User: The target is a DUF2283 domain-containing protein from the Terrabacteria group: MAFDILLLKEKEDDTSVVYHFGPDENDLGLLWLDKSSGVVKELKQTSVNNSEAFFQKAAVKIRQHWKAGDFPEETCWAS

The starting design is an 80-residue minibinder: SRLYDKAKSEYEALVEEEEPAEELQPLGVNFAGQWSGLMTAADFSAFMDAVEDLAAAPREEREEILDPVLDVLGDVARRN

What does the site look like?

Reply: A target helix presents nonpolar Phe55, Ala59 and Val60, polar Gln56, and positively charged Arg63 and Lys67. Loop residue Ser37 and strand residues Gly38, Val39, Val40 and Trp77 also line the site. All structures and outcomes here are computed, not measured. The starting binder, the current lead for now, has no reliably predicted position on the target.

User: Is the binder weaker or stronger with Ser45→Thr and Met48→Ala?

Reply: Weaker, by prediction. In binder helix 3, threonine adds a branch and alanine removes most of a long nonpolar side chain. Neither design is placed reliably, so contacts cannot explain the result.

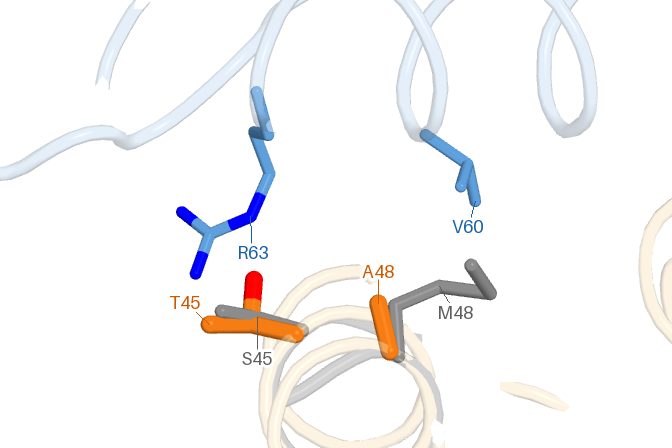
Ser45→Thr and Met48→Ala, old side chains in gray overlaid on the new pose in orange, with target Val60 and Arg63 in blue. In every panel, a dashed line is a polar contact in that particular model; a bond that most other predictions lack is treated as absent in the text.

User: In which direction do Gln25→Val and Phe44→Thr push binding?

Reply: Downward, as modelled. Binder helices 2 and 3 each receive a beta-branched residue, which helices generally disfavor, but with no dependable pose that is only a possible cause.

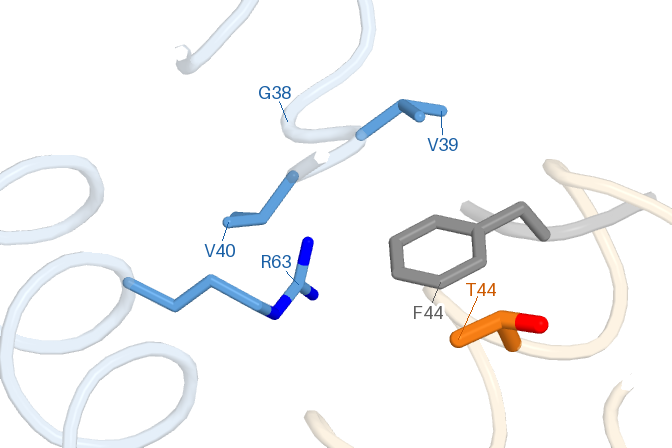
Phe44→Thr near target Val39, Val40 and Arg63.

User: Does the mutant with Gln25→Asn and Val29→Met bind less or more avidly?

Reply: Less avidly, the prediction says. Helix 2 gets a shorter amide and a longer nonpolar side chain, and the binder's placement remains uncertain.

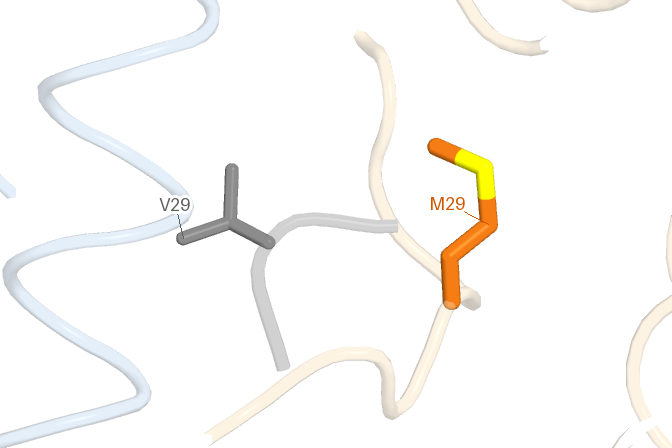
Val29→Met, with the old binder overlaid on the new pose.

User: Glu22→Ser with Phe44→Leu: gain, loss, or wash?

Reply: A predicted loss. Helix 2 gives up a negative charge and helix 3 an aromatic ring, with no trustworthy contacts to show which matters.

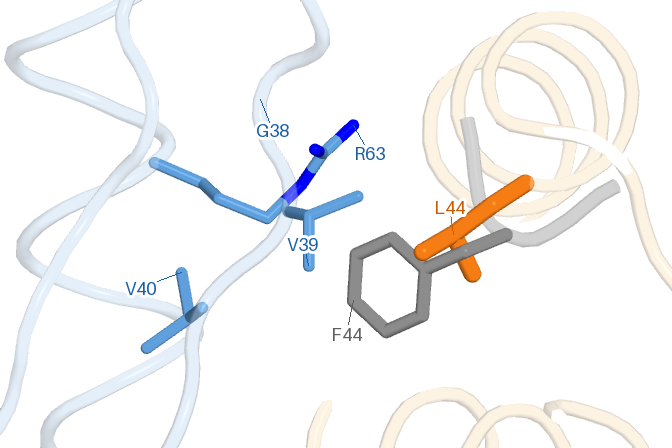
Phe44→Leu near target Val39, Val40 and Arg63.

User: Weaker or stronger with Asn30→Gly and Phe44→Lys?

Reply: Weaker, as computed, and still without a settled pose. Glycine may loosen helix 2, and lysine puts a charge in place of a nonpolar ring. Either could be responsible.

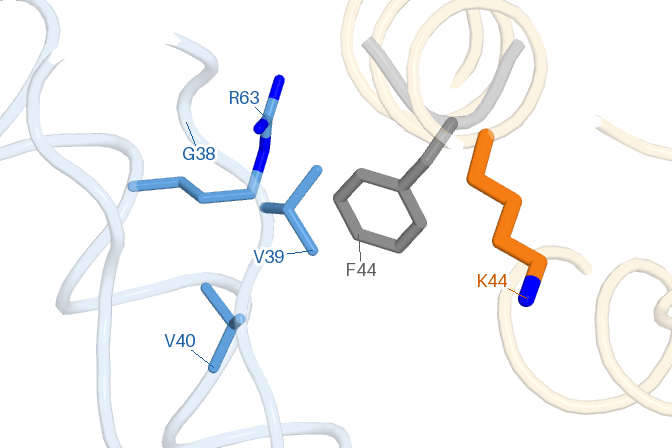
Phe44→Lys near target Val39, Val40 and Arg63.

User: Which way does Phe31→Val move binding?

Reply: Upward in the prediction, making this the current lead. The binder now has a defined pose, although Val31, in helix 2, makes no lasting target contact. The benefit may be indirect, with the smaller side chain letting the binder's helices settle differently.

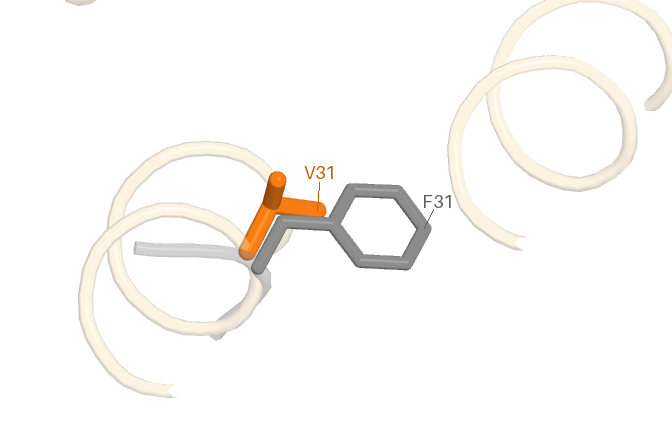
Phe31→Val, with no target residue close enough to draw.

User: Does the Met48→Ile mutant bind less or more avidly than the current lead?

Reply: Far less avidly, as modelled. The lead's Met48 rests against target Arg63, while the mutant has no reliable pose. Flexible methionine may fit along arginine's side chain in a way that branched isoleucine cannot.

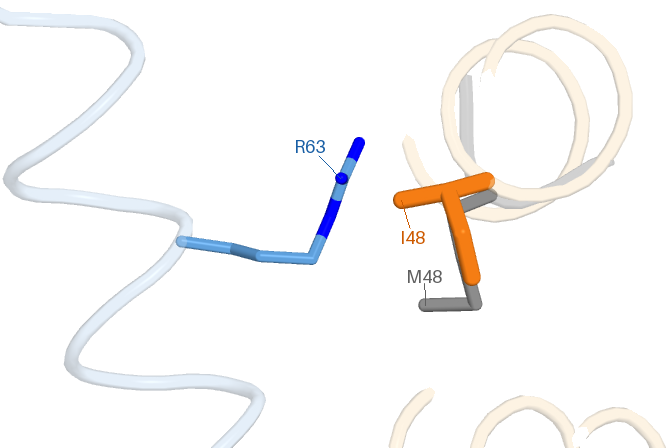
Met48→Ile overlaid on the earlier pose, beside target Arg63.

User: Are Ser45→Gln and Glu52→Trp together a gain, loss, or wash?

Reply: A large predicted loss, with the pose now uncertain. The lead's Ser45 hydrogen-bonds to the backbone of target Ser37, and its Glu52, also in helix 3, forms salt bridges with target Arg63 and Lys67. Glutamine may be too long for the first role, and tryptophan lacks the charge for the second.

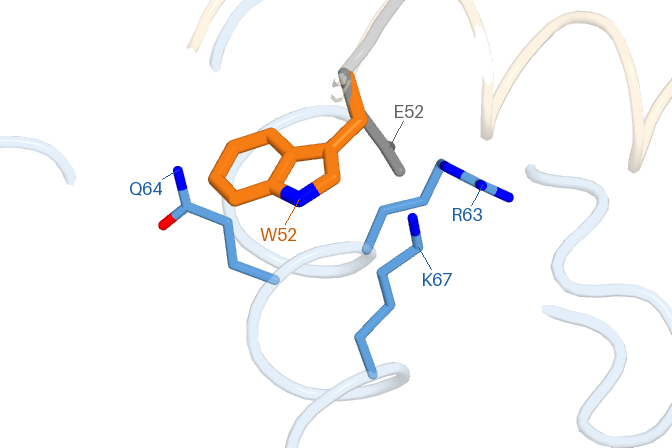
Glu52→Trp overlaid on the earlier pose, near target Arg63, Gln64 and Lys67.

User: Is binding weaker or stronger with Glu22→Arg and Glu52→Lys?

Reply: Much weaker, by prediction, with no clear placement. Binder Glu22 lies against target Trp77 in the lead, and Glu52 pairs with target Arg63 and Lys67. Lysine would probably repel that positive pair, though either charge reversal could contribute.

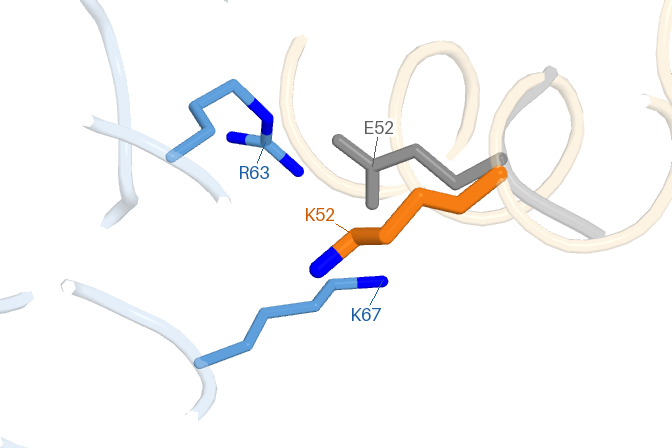
Glu52→Lys overlaid on the earlier pose, near target Arg63 and Lys67.

User: In which direction does Val29→Leu push binding?

Reply: Downward, as computed. Val29 in helix 2 nestles against target Phe55, Gln56 and Ala59. Leucine is also nonpolar, yet the pose becomes unreliable, suggesting that size and shape matter here.

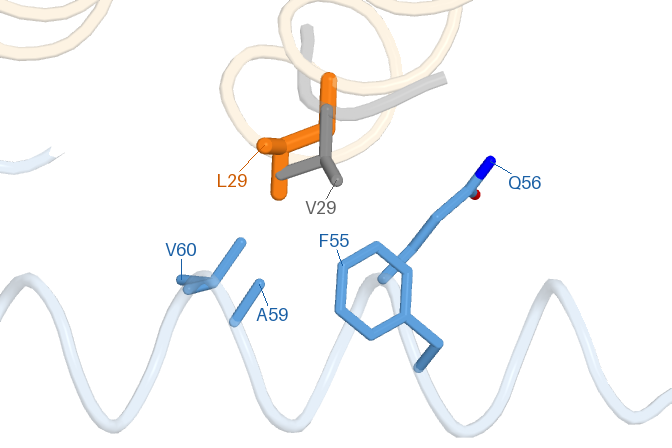
Val29→Leu near target Phe55, Gln56, Ala59 and Val60.

User: Does the Arg59→Lys mutant bind less or more avidly?

Reply: About equally, in the model, so the lead keeps Arg59. Both side chains are positive, and neither consistently touches the target from this spot in helix 4.

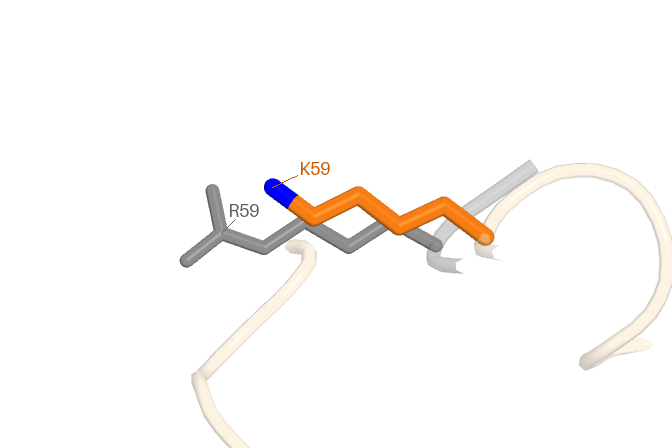
Arg59→Lys, with no target residue close enough to draw.

User: Ala41→Gln plus Asp49→Asn: gain, loss, or wash?

Reply: A large computed loss, leaving no dependable pose. In the lead's helix 3, Ala41 just grazes target Ser37 and Val39, and Asp49 forms salt bridges with target Arg63 and Lys67. Asparagine removes that charge and glutamine may crowd the target, but their effects cannot be separated.

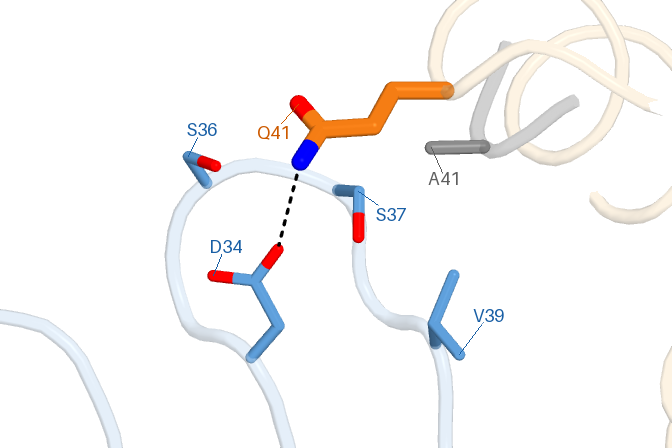
Ala41→Gln near target Asp34, Ser36, Ser37 and Val39.

User: Weaker or stronger with Asn30→Arg?

Reply: Stronger, by prediction, so Arg30 joins Val31 in the current lead. This helix 2 position touches target Gln56 both before and after. The longer arginine may cover it better, but no new partner explains the gain.

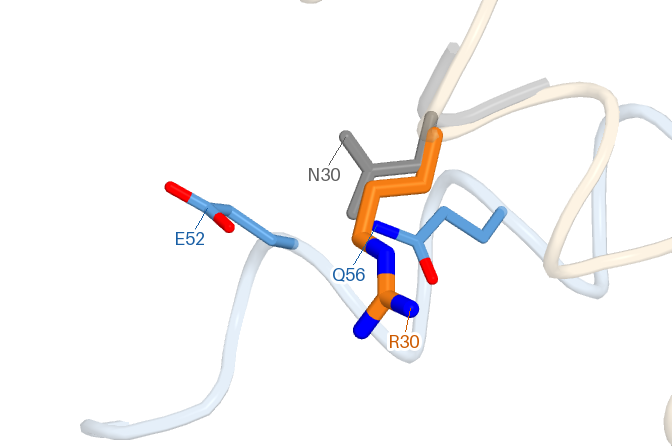
Asn30→Arg near the target's Glu52 and Gln56.

User: Which way does the binder's Glu52→Ile push binding?

Reply: Sharply downward, as modelled. Isoleucine cannot keep the salt bridges to target Arg63 and Lys67, and the placement turns uncertain. Because this change comes alone, it points to the importance of glutamate itself.

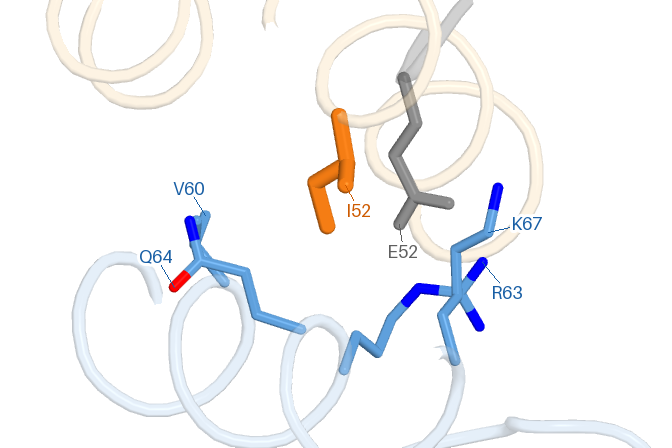
Glu52→Ile near target Val60, Arg63, Gln64 and Lys67.

User: With Glu52→Tyr, is binding less or more avid?

Reply: Far less avid, the prediction says, again without a settled pose. Tyrosine can hydrogen-bond, but apparently that cannot replace a negative charge facing target Arg63 and Lys67.

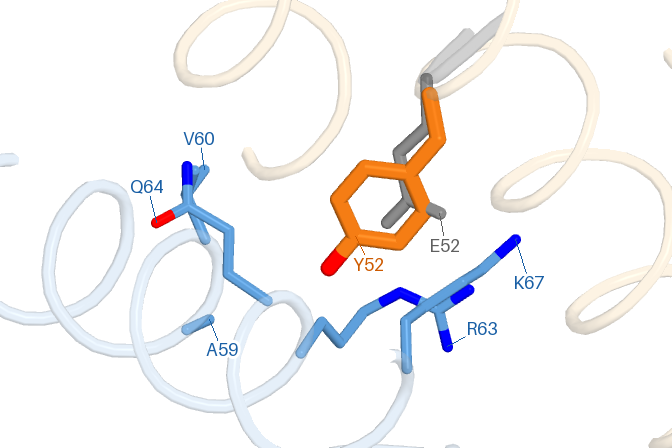
Glu52→Tyr overlaid on the earlier pose, near target Val60, Arg63 and Lys67.

User: Gain, loss, or wash for Val29→Asn with Arg30→Leu?

Reply: A large predicted loss, with no reliable placement. Asparagine brings a polar group to where valine meets target Phe55, Gln56 and Ala59, while leucine replaces the arginine lying against polar Gln56. Either could be a chemical mismatch.

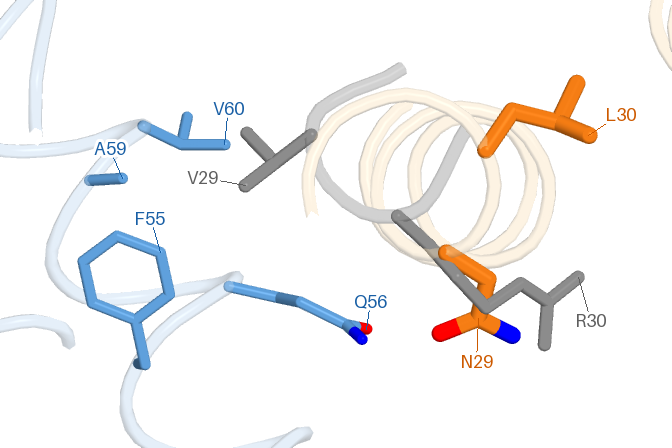
Val29→Asn and Arg30→Leu overlaid on the earlier pose, near target Phe55, Gln56 and Ala59.

User: Is the binder weaker or stronger with Phe44→Tyr and Ile65→Arg?

Reply: Much stronger, as computed, and both changes enter the current lead. Tyr44 keeps phenylalanine's contact with target Val39 and adds a hydrogen bond to the backbone of target Val40. Binder position 65, in helix 4, has no lasting target contact either way. Binder Glu22 and Ser45 lose their contacts with target Trp77 and Ser37. The new hydrogen bond is a plausible cause of the gain, but Arg65 may contribute.

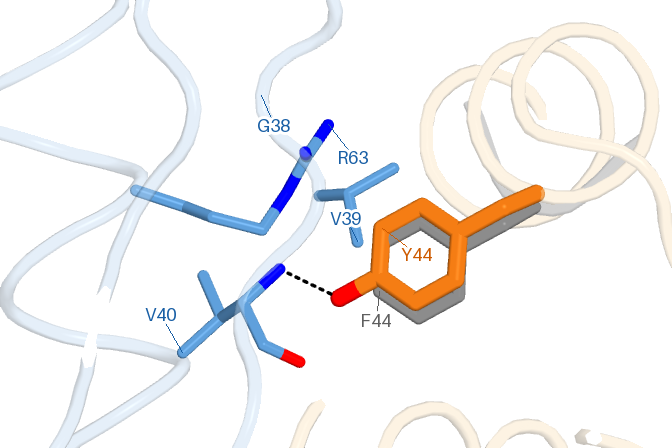
Phe44→Tyr near target Val39, Val40 and Arg63.

User: In which direction do Arg30→Trp and Tyr44→Ile push binding?

Reply: Steeply downward, by prediction. Trp30 still touches target Gln56 and Ile44 still touches target Val39, but the hydrogen bond to Val40 is gone. That loss may explain the drop, although tryptophan could share the blame.

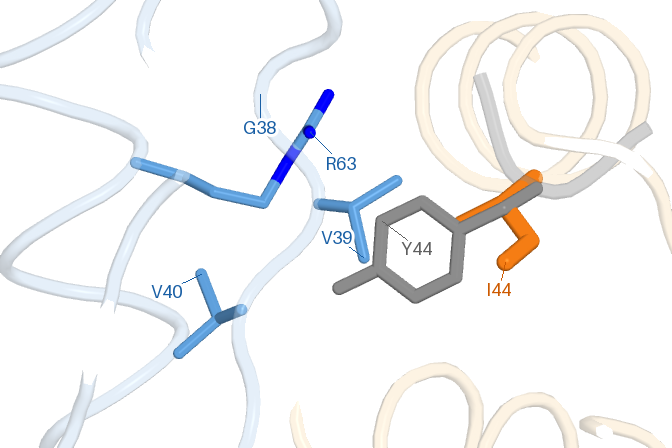
Tyr44→Ile near target Val39, Val40 and Arg63.

User: Does the Tyr44→Trp mutant bind less or more avidly?

Reply: Less avidly, as modelled. Tryptophan lies against target Val39, Val40 and Arg63, and binder Ser45 regains its bond to the backbone of target Ser37. The hydrogen bond to Val40 disappears, however, and the extra contacts apparently do not compensate.

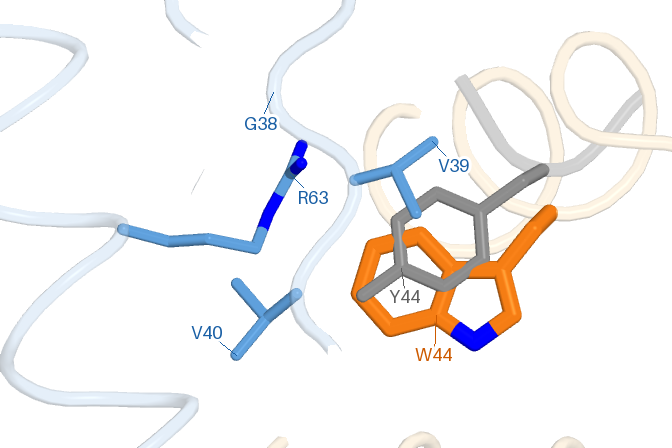
Tyr44→Trp near target Val39, Val40 and Arg63.

User: Which design is best overall?

Reply: The one carrying Asn30→Arg, Phe31→Val, Phe44→Tyr and Ile65→Arg. It has a confidently modelled interface and is predicted to bind far better than the start.

Its sequence is: SRLYDKAKSEYEALVEEEEPAEELQPLGVRVAGQWSGLMTAADYSAFMDAVEDLAAAPREEREERLDPVLDVLGDVARRN

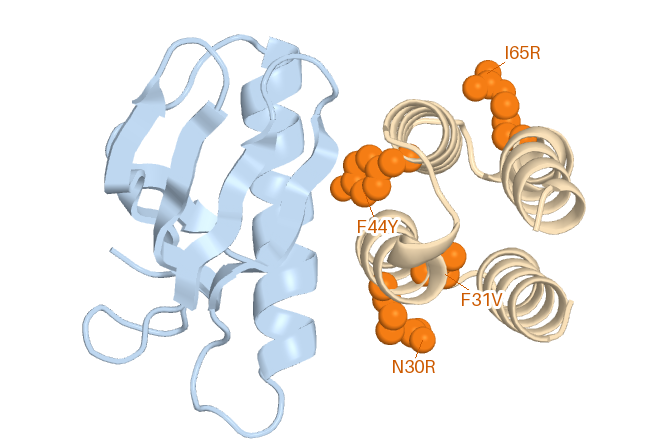
The final complex, with the target pale blue, the binder pale orange and the changed side chains as orange spheres.

User: What does this target want from a binder?

Reply: The predictions favor negative charge opposite target Arg63 and Lys67, supplied by binder Asp49 and Glu52, with flexible Met48 against Arg63. At binder position 44 they favor tyrosine, which both touches target Val39 and hydrogen-bonds to the Val40 backbone.

Along binder helix 2, they favor compact, nonpolar Val29 against target Phe55, Gln56 and Ala59, and Arg30 against Gln56, while binder Gln25 and Pro26 cover target Val60. Valine is preferred to phenylalanine at binder position 31, seemingly for indirect reasons.

They argue against removing or reversing the charge at binder position 52, putting isoleucine at 48, enlarging Val29 to leucine, or trading Tyr44's hydrogen bond for more bulk.